Q: A tyrosine sits on a strand of the target, a putative ATP-dependent zinc protease domain-containing protein from Desulfuromonadia, where a helix and a strand of a 63-residue minibinder meet it.

The target is: MKKNKNSLLVDVGWCEWVSFPALKIPAIEAEIINEARQSILYIFDYSTFKEGEDLMISFGVHPIQKTDEVEVYSVVPVTTRRLLNIPDGGREWCYVIETEMRIGSMKKNIELTLVKHDSTLFRLQLAPKTIKSLVRLNPQKSYLTGQILNNYIPSIACNEV

The starting binder is: MSAARRRRTRAIFRAMRDGRLVYLRVSGETVVQDRRDASPDPSPEWVALFAAALARIERELRR

In silico complex, binder last:
């Protein structure tokens, strides 16, 4: 158990709003799951294609909970594939990407495993190891980094006039 | 009824799969960005459409 409370860490609850600027996702709710070994972004559709020698993935996300009326389609390079246990009891090869995540005032490049499964409440699930260098987790609280309705224009967008 | 709209939608999706466009869709309204031309950040129009949808949905879910 780590006892070193560094004032540089961001306090987070068991769920938080985050953003993925390069994925064009201004806000999405994340659930932080202590037992998770990978951070997962649940997607509803994808296809792959080559750009030169690079493998690219085009995928769709429903970033707002309890609705599918908002769709964001993004394109990024594939980093690797990973074999995952899926909820239906089988195993599936899933594509892995790297992208910048922003949470509160912090940002970090993270890995996301893309899993096609569109029935989860939280479409983004973060493993502790993905964020442990940035955050101090308080499982008794939520949305410690802010309520998104008042902050849905992230500071990264205001570098444009 | 709108075969032209379905054709247009498929064309946007194909362009996205070819790596040229990314898009945000809200109840049939669509904002696109060319992946190669755009800043890595979403455009102001993209953010505005997203924020409006989020505000509406939050209002619909209030208790």
């Amino acid at each position: 158990m780590k006892k070193n409370k560094n004032s540089l860490l961001v306090d987070v609850g068991w769920c938080e709003w985050v953003s993925f600027p390069a994925l064009k996702i201004p806000a999405i709710e994340a659930e932080i799951i202590n037992e998770a070994r990978q951070s997962i972004l649940y997607i509803f559709d994808y296809s792959t294609f080559k750009e030169g020698e690079d493998l690219m993935i085009s995928f769709g996300v429903h970033p707002i909970q309890k609705t599918d009326e908002v769709e964001v389609y993004s394109v990024v390079p594939v980093t690797t594939r990973r074999l995952l246990n899926i909820p239906d009891g089988g195993r599936e090869w899933c594509y892995v990407i790297e992208t910048e995540m922003r949470i509160g005032s912090m940002k970090k490049n993270i890995e996301l495993t893309l899993v096609k499964h569109d029935s989860t409440l939280f479409r983004l699930q973060l493993a502790p190891k993905t964020i442990k260098s940035l955050v101090r987790l308080n499982p008794q609280k939520s949305y410690l980094t802010g309520q998104i309705l008042n902050n849905y224009i992230p500071s990264i967008a205001c570098n444009e006039v | 009824m709108s075969a032209a709209r379905r054709r247009r939608t498929r064309a946007i999706f194909r362009a996205m799969r070819d790596g040229r466009l990314v898009y945000l869709r809200v109840s049939g309204e669509t904002v696109v960005q060319d992946r190669r031309d755009a800043s890595p950040d979403p455009s102001p129009e993209w953010v505005a459409l997203f924020a409006a949808a989020l505000a509406r949905i939050e209002r619909e879910l209030r208790r």

How do they fit together?

A: Every structure and binding outcome here comes from computation, and none from measurement. The binder's first strand pairs with target Glu71 and Tyr73, and its first helix covers that tyrosine. Its second helix lies across a nonpolar patch that includes target Pro26, Pro63, Ile64 and Val70.

Q: The first step is P40K, at a binder loop proline whose backbone hydrogen-bonds to target Lys24. Is the variant tighter or looser?

A: Much tighter, by prediction, so it becomes the best design so far. The lysine keeps that bond and rests against target Ala22, while the binder's first helix gains contacts with target Asp45, Glu71 and Tyr73. Removing a rigid proline may let the binder settle better.

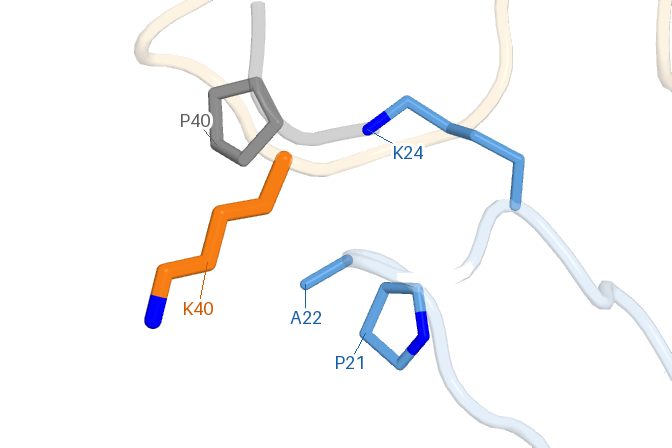
P40K near target Pro21, Ala22 and Lys24, with the old side chain gray, the new one orange and target residues blue. Dashes in these pictures mark polar contacts in a single prediction; the description keeps to bonds found in a majority of the models.

Q: With P40K carried forward, which way does E58R move binding? This second-helix glutamate only grazes target Trp17.

A: No real shift is predicted, so the glutamate stays. Arginine merely brushes target Trp17 and Leu149, probably too lightly for its charge to matter.

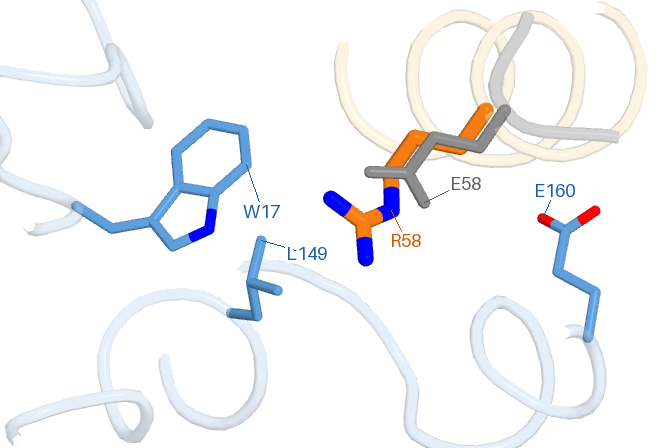
E58R with target Trp17, Leu149 and Glu160.

Q: Binder Tyr23 pairs backbones with target Tyr73 and leans against it. Does Y23W help or harm?

A: It harms predicted binding. Tryptophan keeps both interactions, but binder Arg5 and Arg8 lose their salt bridges to target Glu71. The larger ring may nudge the first helix aside.

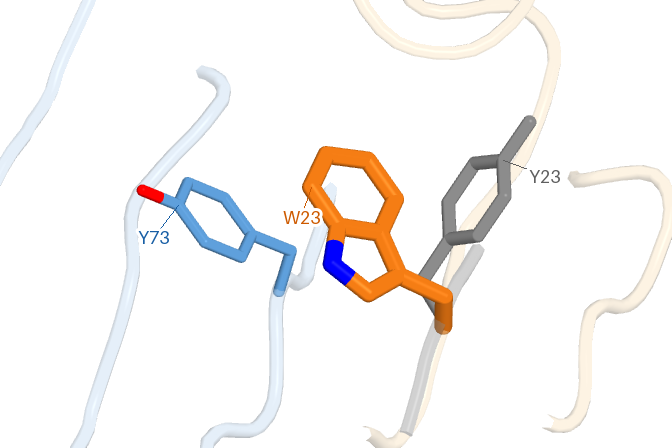
Y23W beside target Tyr73.

Q: Binder Trp46, in the second helix, lies against target Lys24 and Pro26 and hydrogen-bonds to that lysine's backbone. Does W46G tighten or loosen binding?

A: It loosens it in the model. Glycine makes no lasting contact with the target, and the likely cost is a ring that supplies both a broad surface and a hydrogen-bond donor.

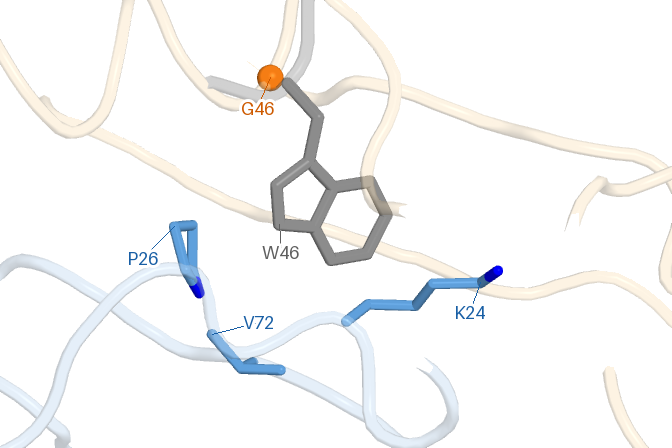
W46G with target Lys24, Pro26 and Val72.

Q: Binder Leu24, in the first strand, only skims target Val70, Glu71 and Val72. Where does L24P take binding?

A: Sharply downward, by prediction. Proline also makes little contact, and neighbouring binder Tyr23 loses its backbone bond and packing with target Tyr73. Proline lacks an amide hydrogen and restricts the backbone, so it probably distorts the paired strand.

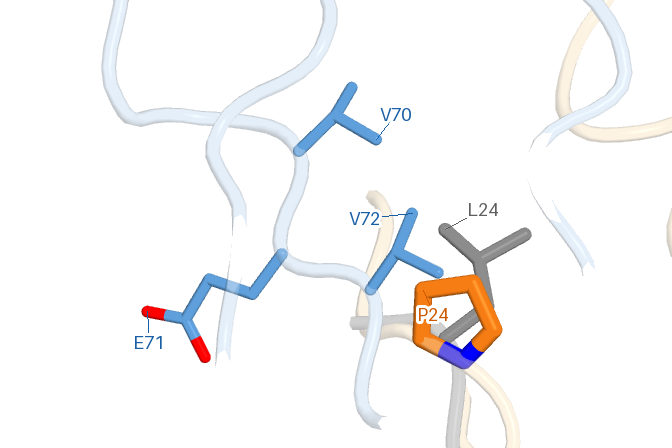
L24P opposite target Val70, Glu71 and Val72.

Q: On the same binder strand, Val26 sits against target Val70. Is V26M helpful or harmful?

A: Very harmful, the model says. Methionine still meets that valine, but binder Ser27 loses its backbone bond to target Glu69. A compact, branched side chain may hold the strand's end in place better than a long, flexible one.

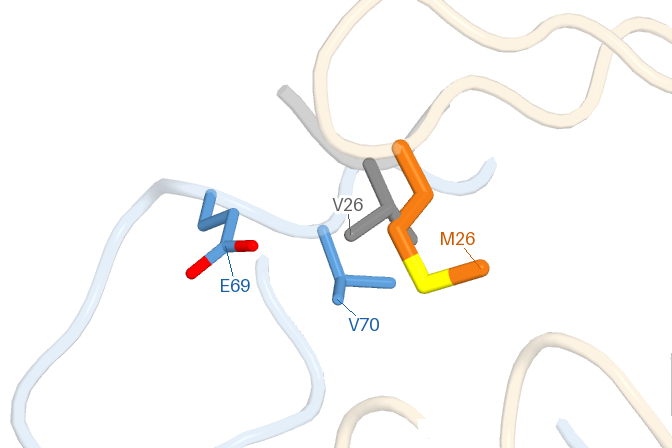
V26M near target Glu69 and Val70.

Q: Binder Asp41, in a loop, forms a salt bridge with target Arg102 and touches target Tyr152. Is D41Q tighter or looser than the best design so far?

A: Neither; predicted affinity is about level, and the aspartate stays. Glutamine only brushes the target and gives up the salt bridge, which suggests that this charge pair adds little.

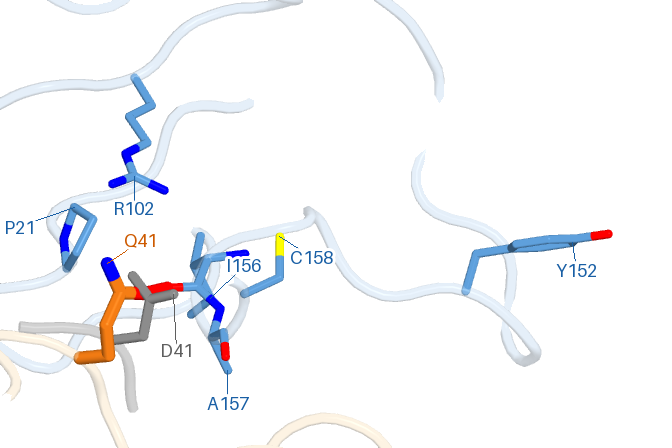
D41Q with nearby target residues, including Pro21, Arg102 and Tyr152.

Q: Binder Phe50, in the second helix, nestles among target Pro26, Ala27, Pro63, Ile64, Val70 and Leu149. In which direction does F50Y send binding?

A: Downward, as modelled. Tyrosine keeps most of the packing and hydrogen-bonds to the backbone of target Ala27, but the first helix loses its salt bridges to target Glu71. Fitting a hydroxyl into this greasy patch may cost more than the bond repays.

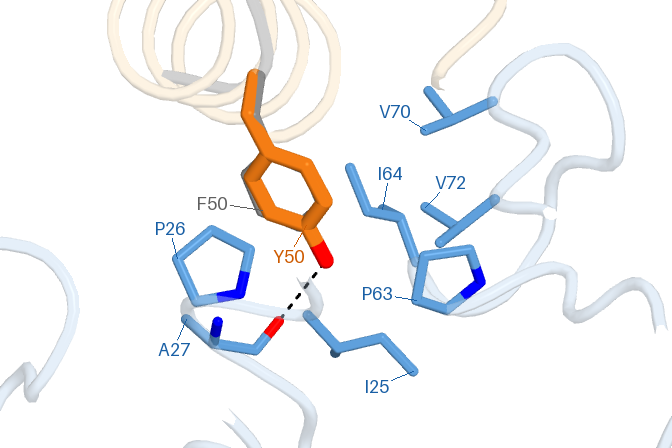
F50Y among target Pro26, Ala27, Pro63, Ile64 and Val70.

Q: Binder Arg5, in the first helix, makes a salt bridge with target Glu71. Does R5I help or harm?

A: It harms predicted binding greatly. Isoleucine finds no stable contact, and binder Arg8 and Thr9 lose interactions with target Glu71, Asp45 and Tyr73. That wider loosening of the helix may matter more than the bridge itself.

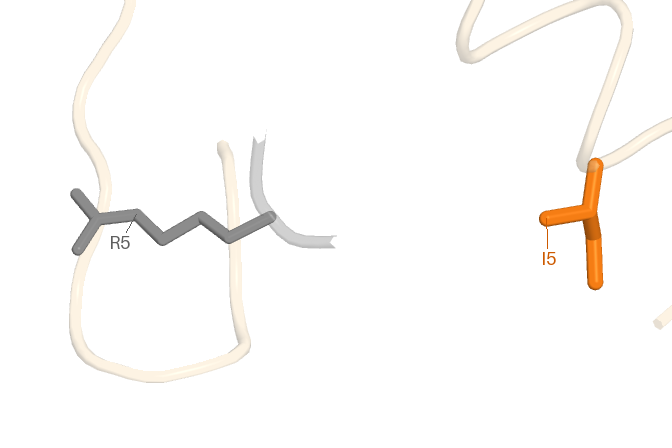
R5I, with the old binder laid onto the new pose and no target residue close enough to draw.

Q: Binder Ser27, just past the first strand, hydrogen-bonds to target Glu69 through both backbone and side chain. Is S27I tighter or looser?

A: Far looser, in the prediction. Isoleucine touches the glutamate but makes neither bond, so this spot seems to need a small polar residue.

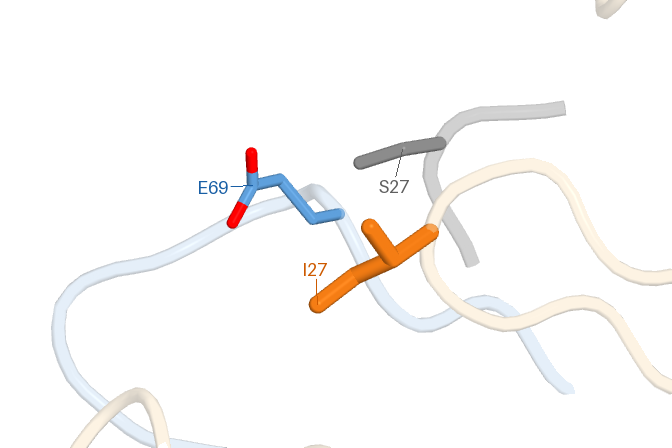
S27I beside target Glu69.

Q: Returning to binder Arg5 and its bridge to target Glu71, which way does R5E move binding?

A: Neither way to speak of, as computed, so the arginine stays. Glutamate has no lasting target contact, which implies that the bridge is dispensable. Unlike isoleucine, it preserves binder Arg8's salt bridge and Thr9's hydrogen bond, so a polar residue here may be enough to keep the helix seated.

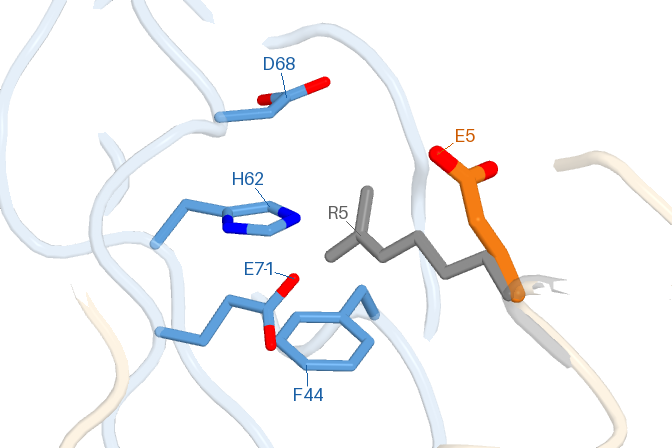
R5E with target Phe44, His62, Asp68 and Glu71.

Q: Binder Val47, in the second helix, touches target Tyr152. Does V47I help or harm?

A: Neither, really, in the model, and the valine stays. Isoleucine meets the same tyrosine, and its extra carbon apparently adds little.

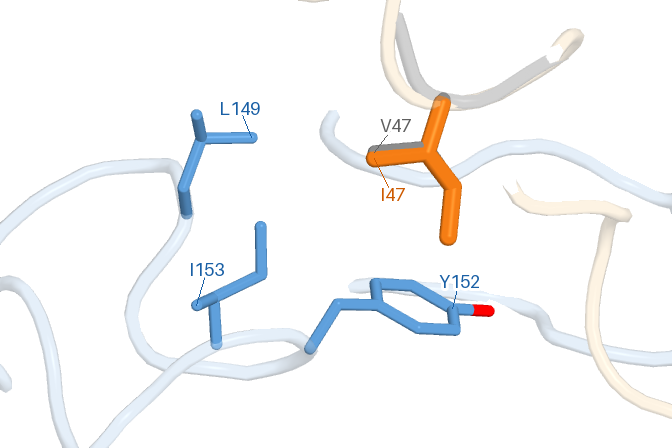
V47I near target Leu149, Tyr152 and Ile153.

Q: L24M replaces the binder leucine that skims target Val70, Glu71 and Val72. Is the result tighter or looser?

A: Looser, by prediction. Methionine presses more closely on both valines, yet the first helix loses its salt bridges to target Glu71 and its hydrogen bond to target Tyr73. The local gain may come at the expense of the overall fit.

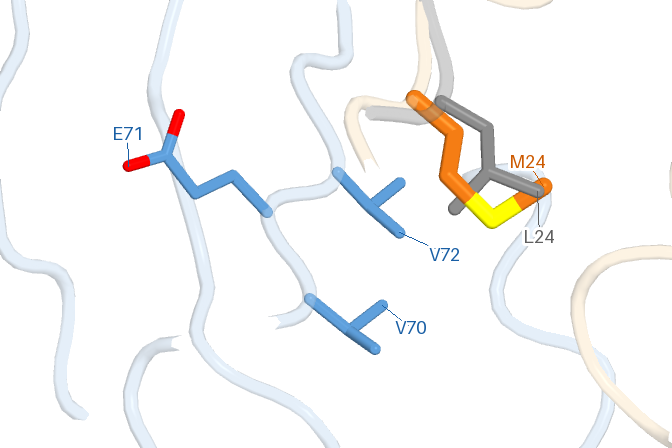
L24M opposite target Val70, Glu71 and Val72.

Q: And where does binding go with L24K, at that same lightly engaged leucine?

A: Downward, the model says. The new lysine lies against the target's own Lys24, which loses its packing with binder Gln33 and Trp46. Crowding two positive side chains together is a plausible cause.

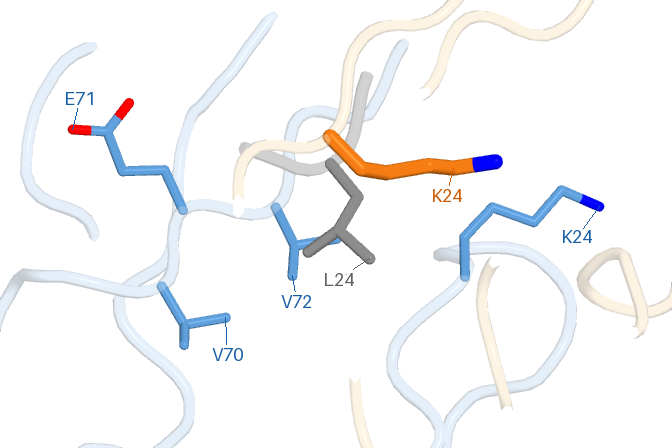
Binder substitution L24K with target Lys24, Val70, Glu71 and Val72.

Q: Binder Lys40 touches target Ala22 and bonds through its backbone to target Lys24. Is K40S a help or a harm?

A: Neither is predicted, so the lysine remains. Serine makes the same contacts, suggesting that the earlier gain comes from removing proline more than from adding a charge.

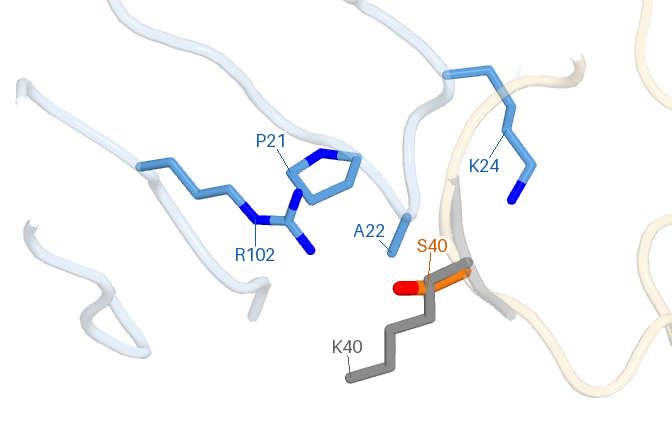
K40S near target Pro21, Ala22, Lys24 and Arg102.

Q: Y23Q replaces the binder tyrosine that pairs with and leans on target Tyr73. Is this variant tighter or looser?

A: Tighter, as predicted by the model, and it becomes the best design so far. Glutamine keeps the backbone bond and the packing, while binder Val22 gains contact with target Val75. That contact also appears with tryptophan here, so it cannot explain the gain alone. A slimmer side chain may leave the first helix more room.

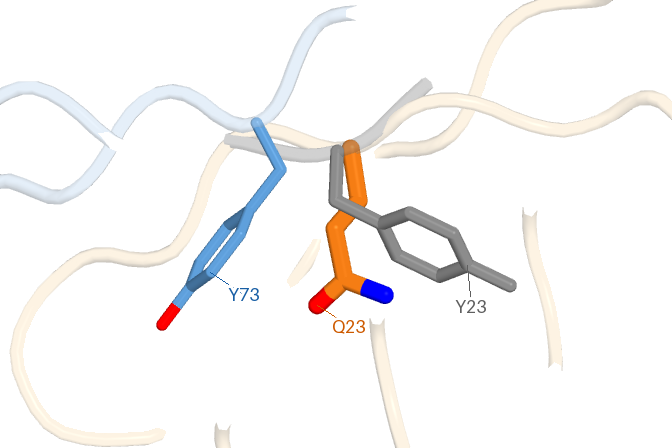
Y23Q beside target Tyr73.

Q: With Y23Q also carried forward, which way does R35L move binding? This binder loop arginine forms a salt bridge with target Glu51 and touches target Val75.

A: Downward, by prediction. Leucine keeps the valine contact but cannot pair with the glutamate, which probably accounts for the loss.

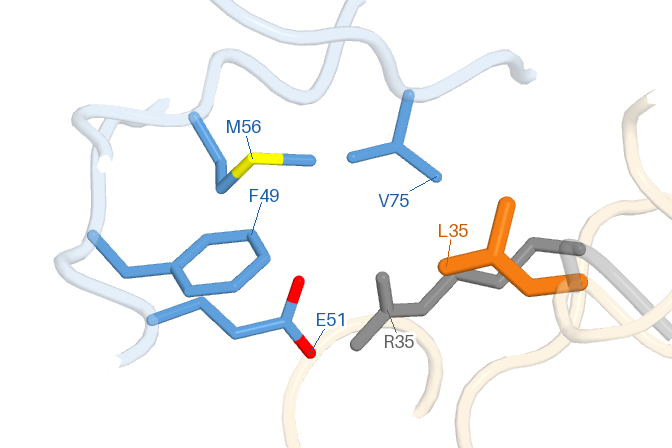
R35L with target Phe49, Glu51, Met56 and Val75.

Q: Binder Arg17, in the first helix, lies against target Phe49. Does R17T help or harm?

A: It harms modelled binding severely. Threonine makes no steady contact, and farther along the helix, contacts with target Asp45, Asp68 and Glu71 are lost. Being short and less suited to helices, threonine may both miss the ring and unsettle the helix.

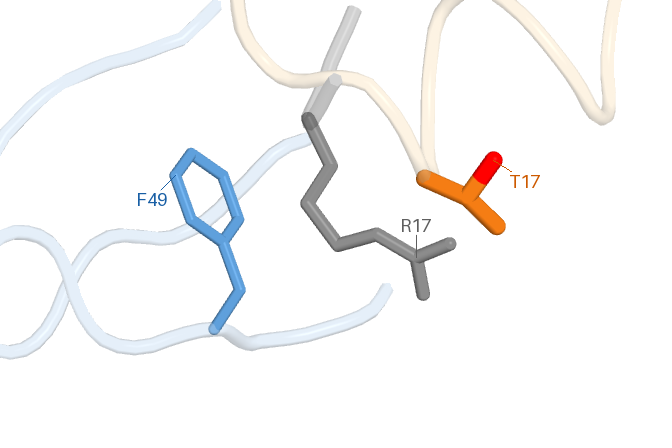
R17T near target Phe49.

Q: Which design comes out best overall?

A: The one with P40K and Y23Q. It is predicted to bind far better than the start, with a confidently modelled interface.

Its sequence is: MSAARRRRTRAIFRAMRDGRLVQLRVSGETVVQDRRDASKDPSPEWVALFAAALARIERELRR

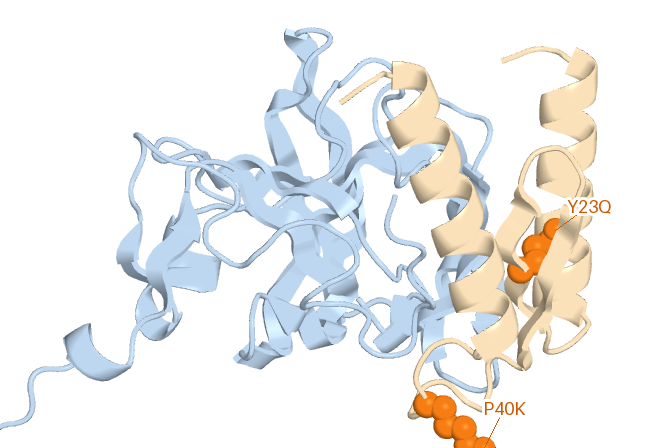
The final complex, with the target pale blue, the binder pale orange and the side chains of binder Gln23 and Lys40 as orange spheres.

Q: What does this target want from a binder, then?

A: The predictions favor a strand whose backbone pairs with target Tyr73, Glu71 and Glu69 through binder positions 23, 25 and 27. Among the binder residues tried, it does best with glutamine at 23, leucine at 24, compact valine at 26 and hydrogen-bonding serine at 27. In the binder's second helix, they favor Trp46 against target Lys24 and Pro26, and Phe50 in the nonpolar patch.

They also favor a first helix seated over target Tyr73, with long binder Arg17 reaching target Phe49 and a polar residue of either charge at 5. In the binder's loops, they prefer Arg35 facing target Glu51, and lysine or serine at 40. Binder positions 41, 47 and 58 tolerate the substitutions tried.

They disfavor proline at binder position 24 or 40, extra bulk along the paired strand, a hydroxyl on the ring at 50, and any new local contact that costs the first helix its hold.